# A nanobody against profilin-A, edit by edit

Profilin-A is a small actin-binding protein from flowering plants. The site here is formed by its N-terminal and C-terminal helices and the two ends of its chain.

Target: MSWQTYVDEHLMCEIEGHHLTSAAIVGHDGTVWAQSAAFPQFKPEEMTNIMKDFDEPGFLAPTGLFLGPTKYMVIQGEPGAVIRGKKGSGGITVKKTGQALVVGIYDEPMTPGQCNMVVERLGDYLVEQGL

Starting nanobody: DVQLVESGGGLVHPGGSLRLSCAASGRTSSLIAMGWFRQAPGKDREFVAAITLDFDKTYYADSVQGRFTISRDNDKNSVYLQMNSLKPEDTAVYYCAATNNFIRRLTESEFNYWGRGTQVTVSS

Co-folded model of the target and the binder:
């Protein structure tokens, strides 16, 4: 199974009638392993800052999570494992694995919990596989 | 949809061997894992073995570890269960199962597609 298949079949899939807006799997160094068509282009420092928050929980809280054109307010995540952000009716979930970040971006009608579930179940699976 | 067809069941003496096969057809490209469950008369269906189709990671129930080997061919459409050192308690209907869900606990509920089953009888 290719990394693009994980994005297309297991992130961009229908969840209770809804879909993520966009999704990606990104290496810890910021290299895009796979992405959906609408996933935003981002600056290298945006990924560096995300990785720094995983290493030093709370790093992004005062300033926000920047990814491409969007700034997300950081909300309660799981230190070292999951960063969650909110912007208007939408948001972002970033799940860290041993080698990658699983990223899902959603907007209404998808709920934050649905985004968290689809992103984190793939991330948990990859961790179980040693990735 | 995915269809699963088992073969290779039969009657064998204790200590003997059988090889079960399961062929998958239909929309197989999204499958995460395939495996085997079994159901003895009067008992619940129980996990036997599974293999992930992305990384070939194998899982075995404690009762079969070291005696059974799950494998698949390169096209990912067939899985095999090599059953060695068979015991009377291995007597059951063996079901091929497959899923497009990520597996965690190796439970019946994690598998979406099921074959009709093949009988394995271990008897003197």
């Amino acid at each position: 199974m290719s990394w693009q298949t994980y994005v297309d079949e297991h992130l961009m899939c229908e969840i209770e009638g809804h879909h993520l807006t966009s999704a990606a799997i990104v290496g810890h160094d910021g290299t895009v392993w796979a992405q959906s068509a609408a996933f935003p282009q981002f600056k290298p420092e945006e990924m560096t800052n995300i990785m720094k928050d995983f290493d030093e929980p709370g790093f992004l809280a005062p300033t926000g999570l920047f990814l491409g054109p969007t700034k997300y307010m950081v909300i309660q995540g799981e230190p070292g494992a999951v960063i969650r952000g909110k912007k208007g009716s939408g948001g972002i979930t970033v799940k860290k694995t041993g080698q990658a970040l699983v990223v899902g971006i959603y907007d209404e009608p998808m709920t934050p919990g649905q985004c968290n579930m689809v992103v984190e179940r793939l991330g948990d699976y990859l961790v179980e596989q040693g990735l | 949809d995915v269809q699963l067809v088992e073969s290779g069941g039969g009657l064998v003496h204790p200590g003997g061997s059988l090889r079960l096969s399961c062929a998958a057809s239909g929309r197989t490209s999204s499958l995460i894992a395939m495996g085997w469950f079994r159901q003895a008369p009067g008992k619940d269906r129980e996990f036997v073995a599974a293999i992930t189709l992305d990384f070939d990671k194998t899982y075995y129930a404690d009762s079969v570890q070291g005696r059974f080997t799950i494998s698949r061919d390169n096209d990912k459409n067939s899985v095999y269960l090599q059953m060695n050192s068979l015991k009377p308690e291995d007597t059951a209907v063996y079901y091929c199962a497959a899923t497009n869900n990520f597996i965690r606990r190796l439970t019946e509920s994690e598998f979406n597609y099921w074959g009709r089953g093949t009988q394995v009888t271990v008897s003197s």

Numbering is sequential along each chain, with no antibody scheme. Structures and binding verdicts alike are computed predictions from a modeled interface, not measurements. The starting design is the first running best.

## CDR3 and the target's terminal helices

The first mutant is R105H, at a CDR3 arginine with no consistent target contact. Judged against the running best, its predicted hold is neither firmer nor looser. Histidine finds no lasting partner either, and the edit is not kept.

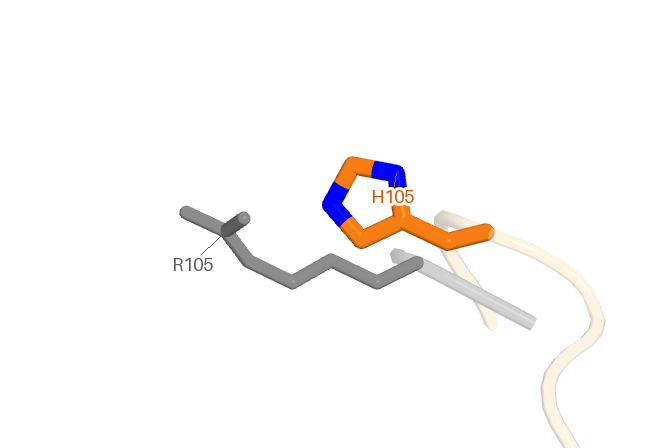
R105H, with the old side chain gray and the new one orange; target residues, blue in these close-ups, are too distant to appear. Each close-up shows one of several predicted models, with close polar atoms joined by dashes; the text counts only contacts that most of the models share.

F102D replaces a CDR3 ring that lies against target H10, R121, L122 and Y125. Honestly, the prediction looks like a big step backward. The model cannot place this mutant reliably, but a short carboxylate is probably a poor substitute for a nonpolar ring spanning both helices.

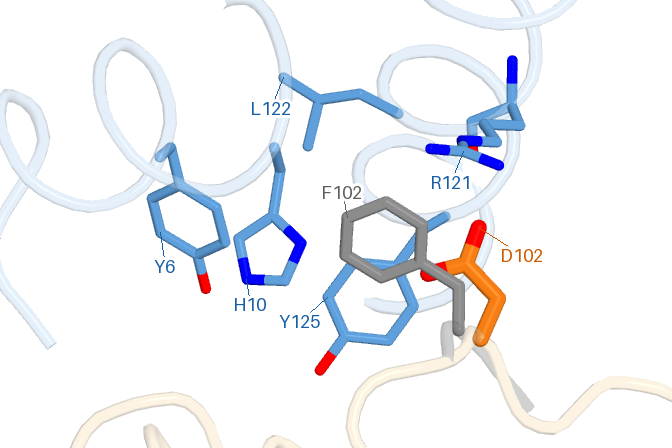
F102D, overlaid on the earlier pose, with target H10, R121, L122 and Y125.

## The loops around target Y6, H10 and Y125

In S30A/L31V/D54L, CDR1's S30 rests on target E9 and its neighbor L31 grazes target M1, while CDR2's D54 hydrogen-bonds to target Y6 and Y125. Predicted binding strength seems far lower than for the running best. No dependable pose emerges. Leucine's side chain cannot make those hydrogen bonds, a plausible cause that this mutant does not isolate.

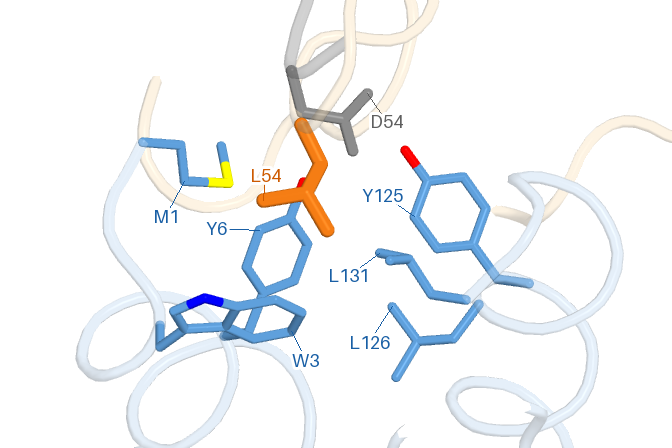
D54L beside target M1, W3, Y6 and Y125.

I32F enlarges a CDR1 side chain nestled against target M1, H10 and Y125. The modeled interaction loses a great deal of strength against the running best. The new geometry is uncertain, but both residues are hydrophobic, so size or shape is the likely problem.

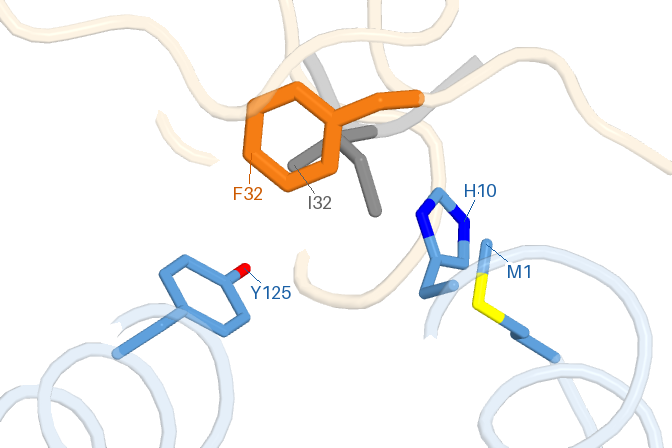
I32F among target M1, H10 and Y125.

S30R/N100H/F102K alters the serine on target E9, a CDR3 asparagine brushing target H10, and the ring spanning the helices. It is predicted to be a much worse binder than the running best. Its contacts are unresolved, though lysine would remove aromatic packing and put positive charge near target R121.

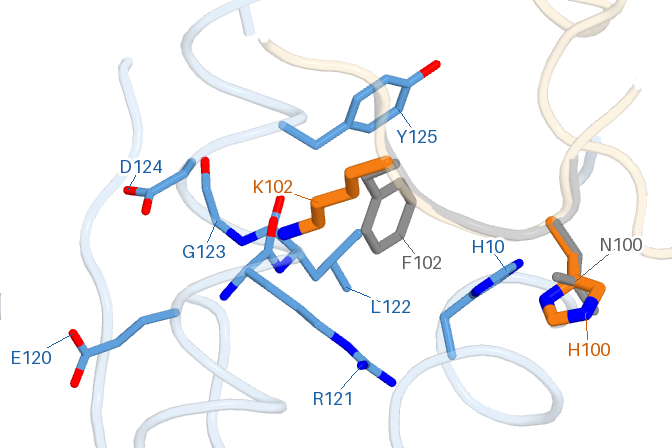
F102K and N100H, overlaid on the earlier pose, with target H10, R121, D124 and Y125.

L31Y/D54W/F102N changes the leucine grazing target M1, the aspartate bonded to target Y6 and Y125, and the same CDR3 ring. Judged against the running best, its modeled hold is far looser. With no trustworthy structure, blame could fall on lost hydrogen bonds, lost packing or added bulk.

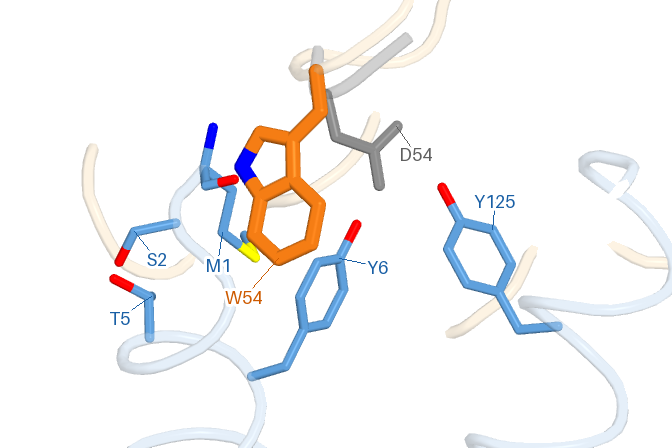
D54W, overlaid on the earlier pose, with target M1, Y6 and Y125.

S29T/T52S/F102V swaps that ring for valine, alongside conservative edits at CDR1's S29, which skims target M1, and CDR2's T52, which skims target Y125 and Q129. In the model, this looks like a large step backward. Placement is unreliable; valine may be too short to cover both helices, though the other edits could contribute.

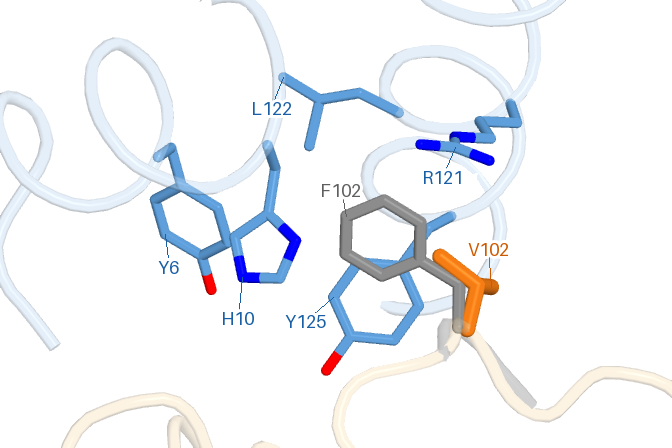
F102V, overlaid on the earlier pose, with target H10, R121, L122 and Y125.

S30P/Y59F/F102Y edits the serine on target E9, a CDR2 tyrosine hydrogen-bonded to target Q129, and the ring again. Relative to the running best, computed binding deteriorates sharply. The complex is poorly defined. Proline restricts the backbone, Y59F removes a bonding hydroxyl and F102Y adds one near target L122, so any of them might be responsible.

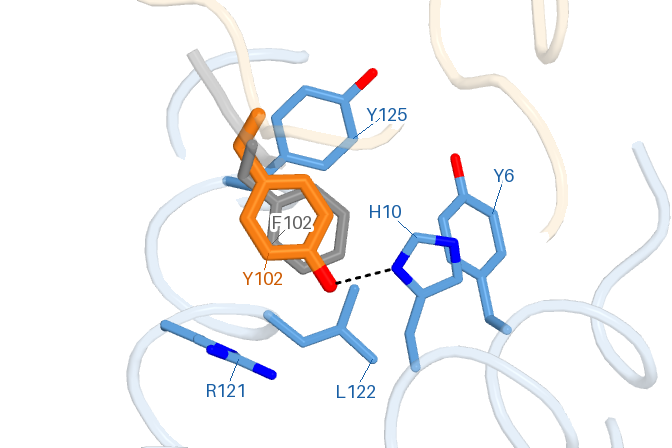
F102Y among target Y6, H10, R121, L122 and Y125.

## CDR2, CDR1 and the target's chain ends

S30R/D54V/K57A replaces the serine on target E9, the aspartate bonded to the target tyrosines, and a CDR2 lysine that hydrogen-bonds to the backbone of target E128. Expected binding strength is far below that of the running best. No clear pose results, but stripping these polar groups from CDR2 plausibly unmoors the loop.

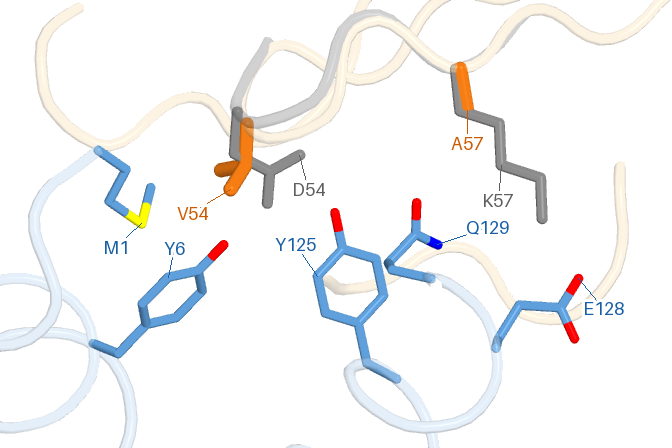
D54V and K57A, overlaid on the earlier pose, with target Y6, Y125, E128 and Q129.

T52W puts a large ring where threonine only just reaches target Y125 and Q129. The predicted interaction loses strength against the running best. Where the tryptophan settles is unclear, but a light contact probably does not mean spare room.

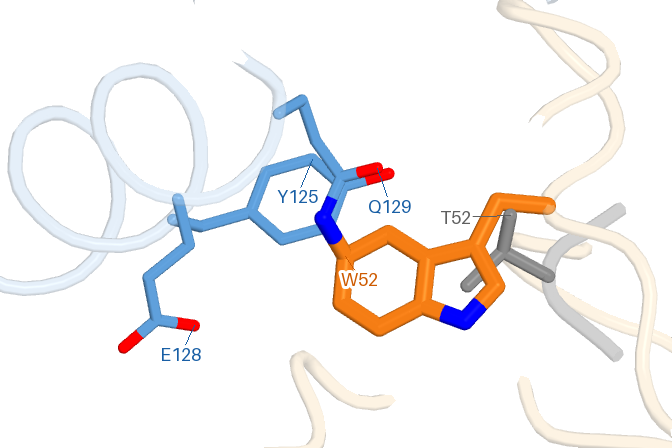
T52W near target Y125, E128 and Q129.

I32H returns to the isoleucine against target M1, H10 and Y125. The mutant is modeled as a worse binder than the running best. Its pose is also uncertain, and the loss is milder than with phenylalanine, perhaps because the ring is smaller.

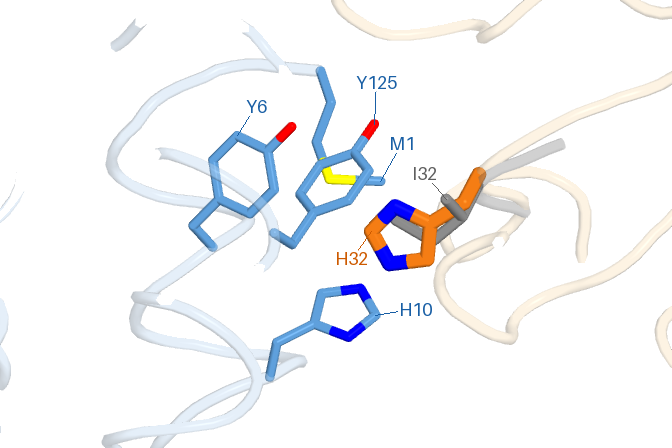
I32H with target M1, Y6, H10 and Y125.

I32Y offers those same target neighbors a tyrosine. Its predicted hold is much looser than that of the running best. There are no reliable contacts to read, but the substitutions together suggest that this spot suits a branched aliphatic side chain better than a flat ring.

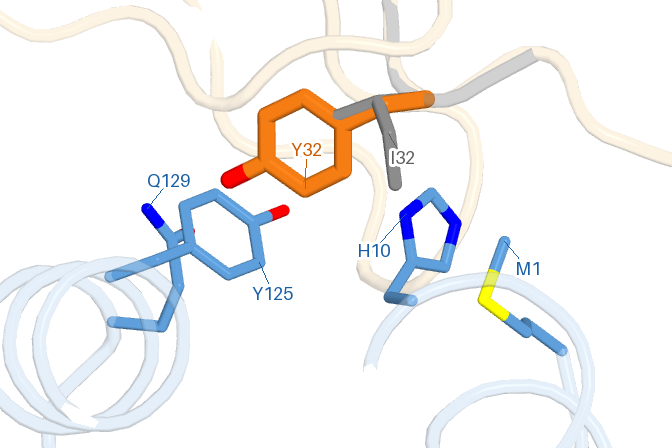
I32Y, overlaid on the earlier pose, with target M1, H10, Y125 and Q129.

D54K reverses the charge of the residue bonded to target Y6 and Y125. Honestly, the computed result looks like a major setback. The model settles on no arrangement, and the likely trouble is that lysine is longer and cannot accept hydrogen bonds from tyrosine hydroxyls.

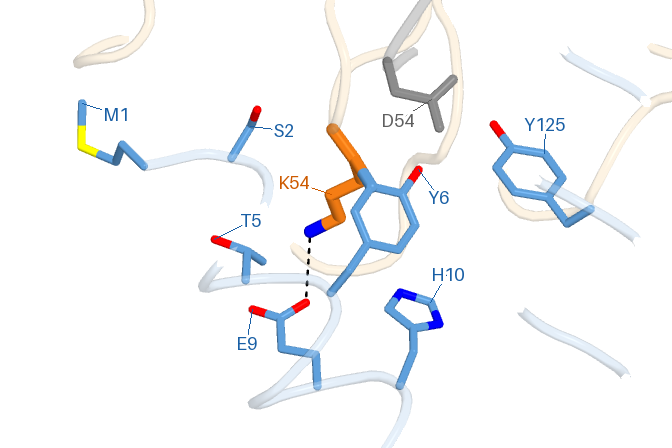
D54K near target M1, Y6, E9 and Y125.

## The rim of the interface and its center

I103F changes a CDR3 residue in glancing contact with target Y125. Relative to the running best, predicted binding is about unchanged, and the edit is dropped. Phenylalanine stays just as peripheral. Elsewhere, binder L53 gains a backbone-to-backbone hydrogen bond with target M1 while binder D54 loses its packing against target Y125, changes that may offset each other.

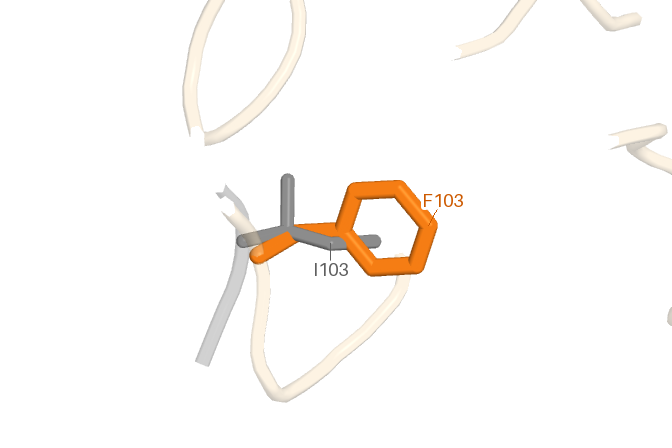
I103F, with no target residue near enough to draw.

D54M/K57H/N100T replaces the aspartate bonded to the target tyrosines, the lysine bonded to target E128, and the asparagine brushing target H10. Modeled binding strength seems far lower than for the running best. The pose is undetermined. Losing the carboxylate fits the earlier results at binder position 54, although the edits cannot be separated here.

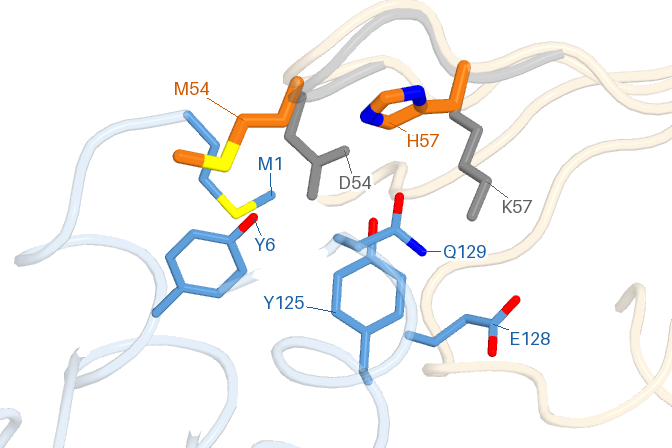
D54M and K57H, overlaid on the earlier pose, with target Y6, Y125, E128 and Q129.

S29R/N101G/L106Y changes the CDR1 serine skimming target M1 and two CDR3 residues without stable target contacts. The predicted interaction gains strength over the running best, and all three edits carry forward.

Binder R29 now forms salt bridges with target D8 and E9 and lies against the latter, while binder K57 gains a hydrogen bond to target Q129. Binder G101 and Y106 still have no steady partner. A long, positive side chain reaching an acidic patch is the most visible explanation, but the CDR3 edits could help through loop shape.

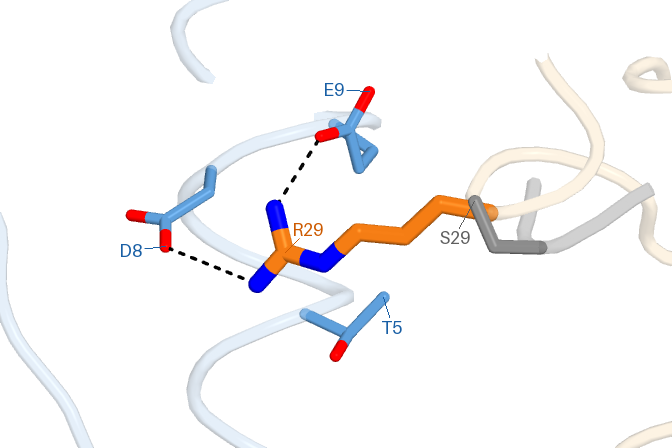
S29R beside target T5, D8 and E9.

On this new running best, D54L alone replaces an aspartate that sits against target M1 and Y125 and hydrogen-bonds to target Y6 and Y125. The mutant is predicted to be a far worse binder. It has no credible pose, and this time the edit is isolated. Leucine branches much as aspartate does, which suggests that the polar end is what matters.

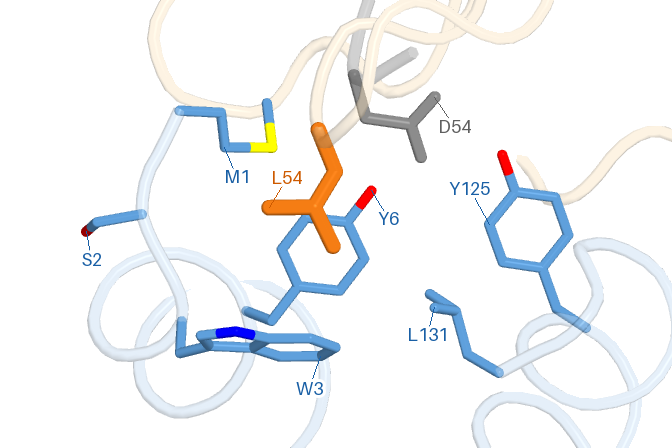
D54L with target M1, W3, Y6, Y125 and L131.

I103P puts proline at a CDR3 position that now lightly brushes target E128. Judged against the running best, its predicted hold is far firmer, and the edit is kept.

Proline makes the same faint contact, and the differences appear elsewhere. Binder T52 now presses against and hydrogen-bonds to target Q129. Binder D54 gains a hydrogen bond to the backbone of target M1 while giving up its bond and packing with target Y125, and binder I32 no longer leans on target M1. Proline's own contact does not explain the gain; it may stiffen CDR3 and subtly reseat the nanobody.

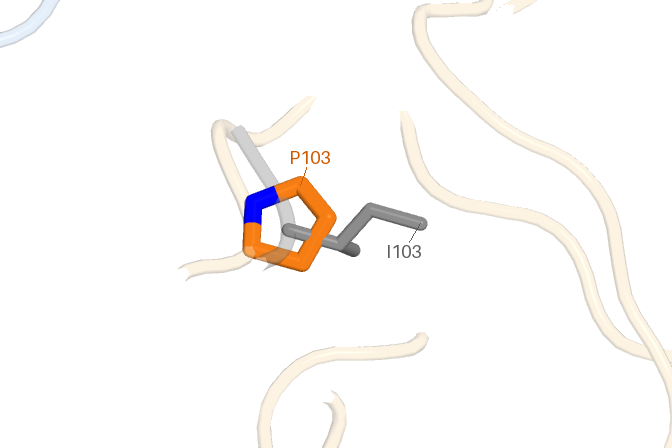
I103P, with no target residue within drawing distance.

## The whole interface

The overall best design is S29R/N101G/I103P/L106Y, predicted to bind far better than the start.

Final nanobody: DVQLVESGGGLVHPGGSLRLSCAASGRTRSLIAMGWFRQAPGKDREFVAAITLDFDKTYYADSVQGRFTISRDNDKNSVYLQMNSLKPEDTAVYYCAATNGFPRRYTESEFNYWGRGTQVTVSS

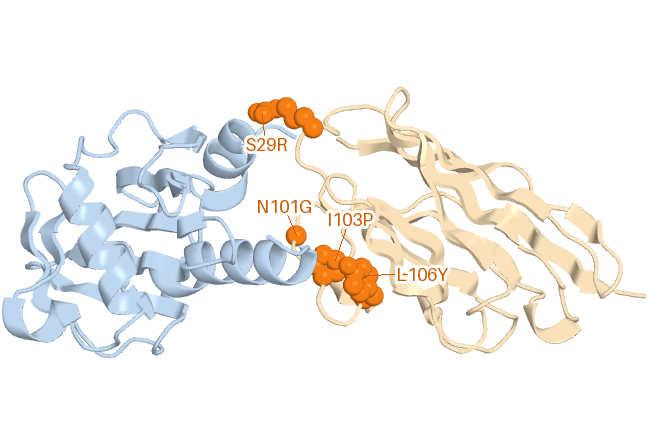
The final complex, with the target pale blue, the binder pale orange and the side chains that differ from the start as orange spheres.

The predictions favor keeping three central binder residues. Position 102 suits a phenylalanine across target H10, R121, L122 and Y125. Position 32 suits a compact, branched isoleucine, which ends up against target Y6, H10 and Y125. Position 54 suits a short hydrogen-bond acceptor, with aspartate bonding to target Y6 and the backbone of target M1.

Around them, binder F55 covers target Y125, L126, Q129 and L131. The binder's polar T52, K57 and Y59 supply hydrogen bonds around target E128 and Q129, and its R104 forms a salt bridge with target D124. No mutant tests F55 or R104.

At the rim, the predictions favor proline at binder position 103. Arginine at 29 is less certain, since it arrives with other edits and its salt bridges are not among the final model's main contacts. They argue against rings at 32, tryptophan at 52, hydrophobic or positive side chains at 54, and a carboxylate in place of the ring at 102.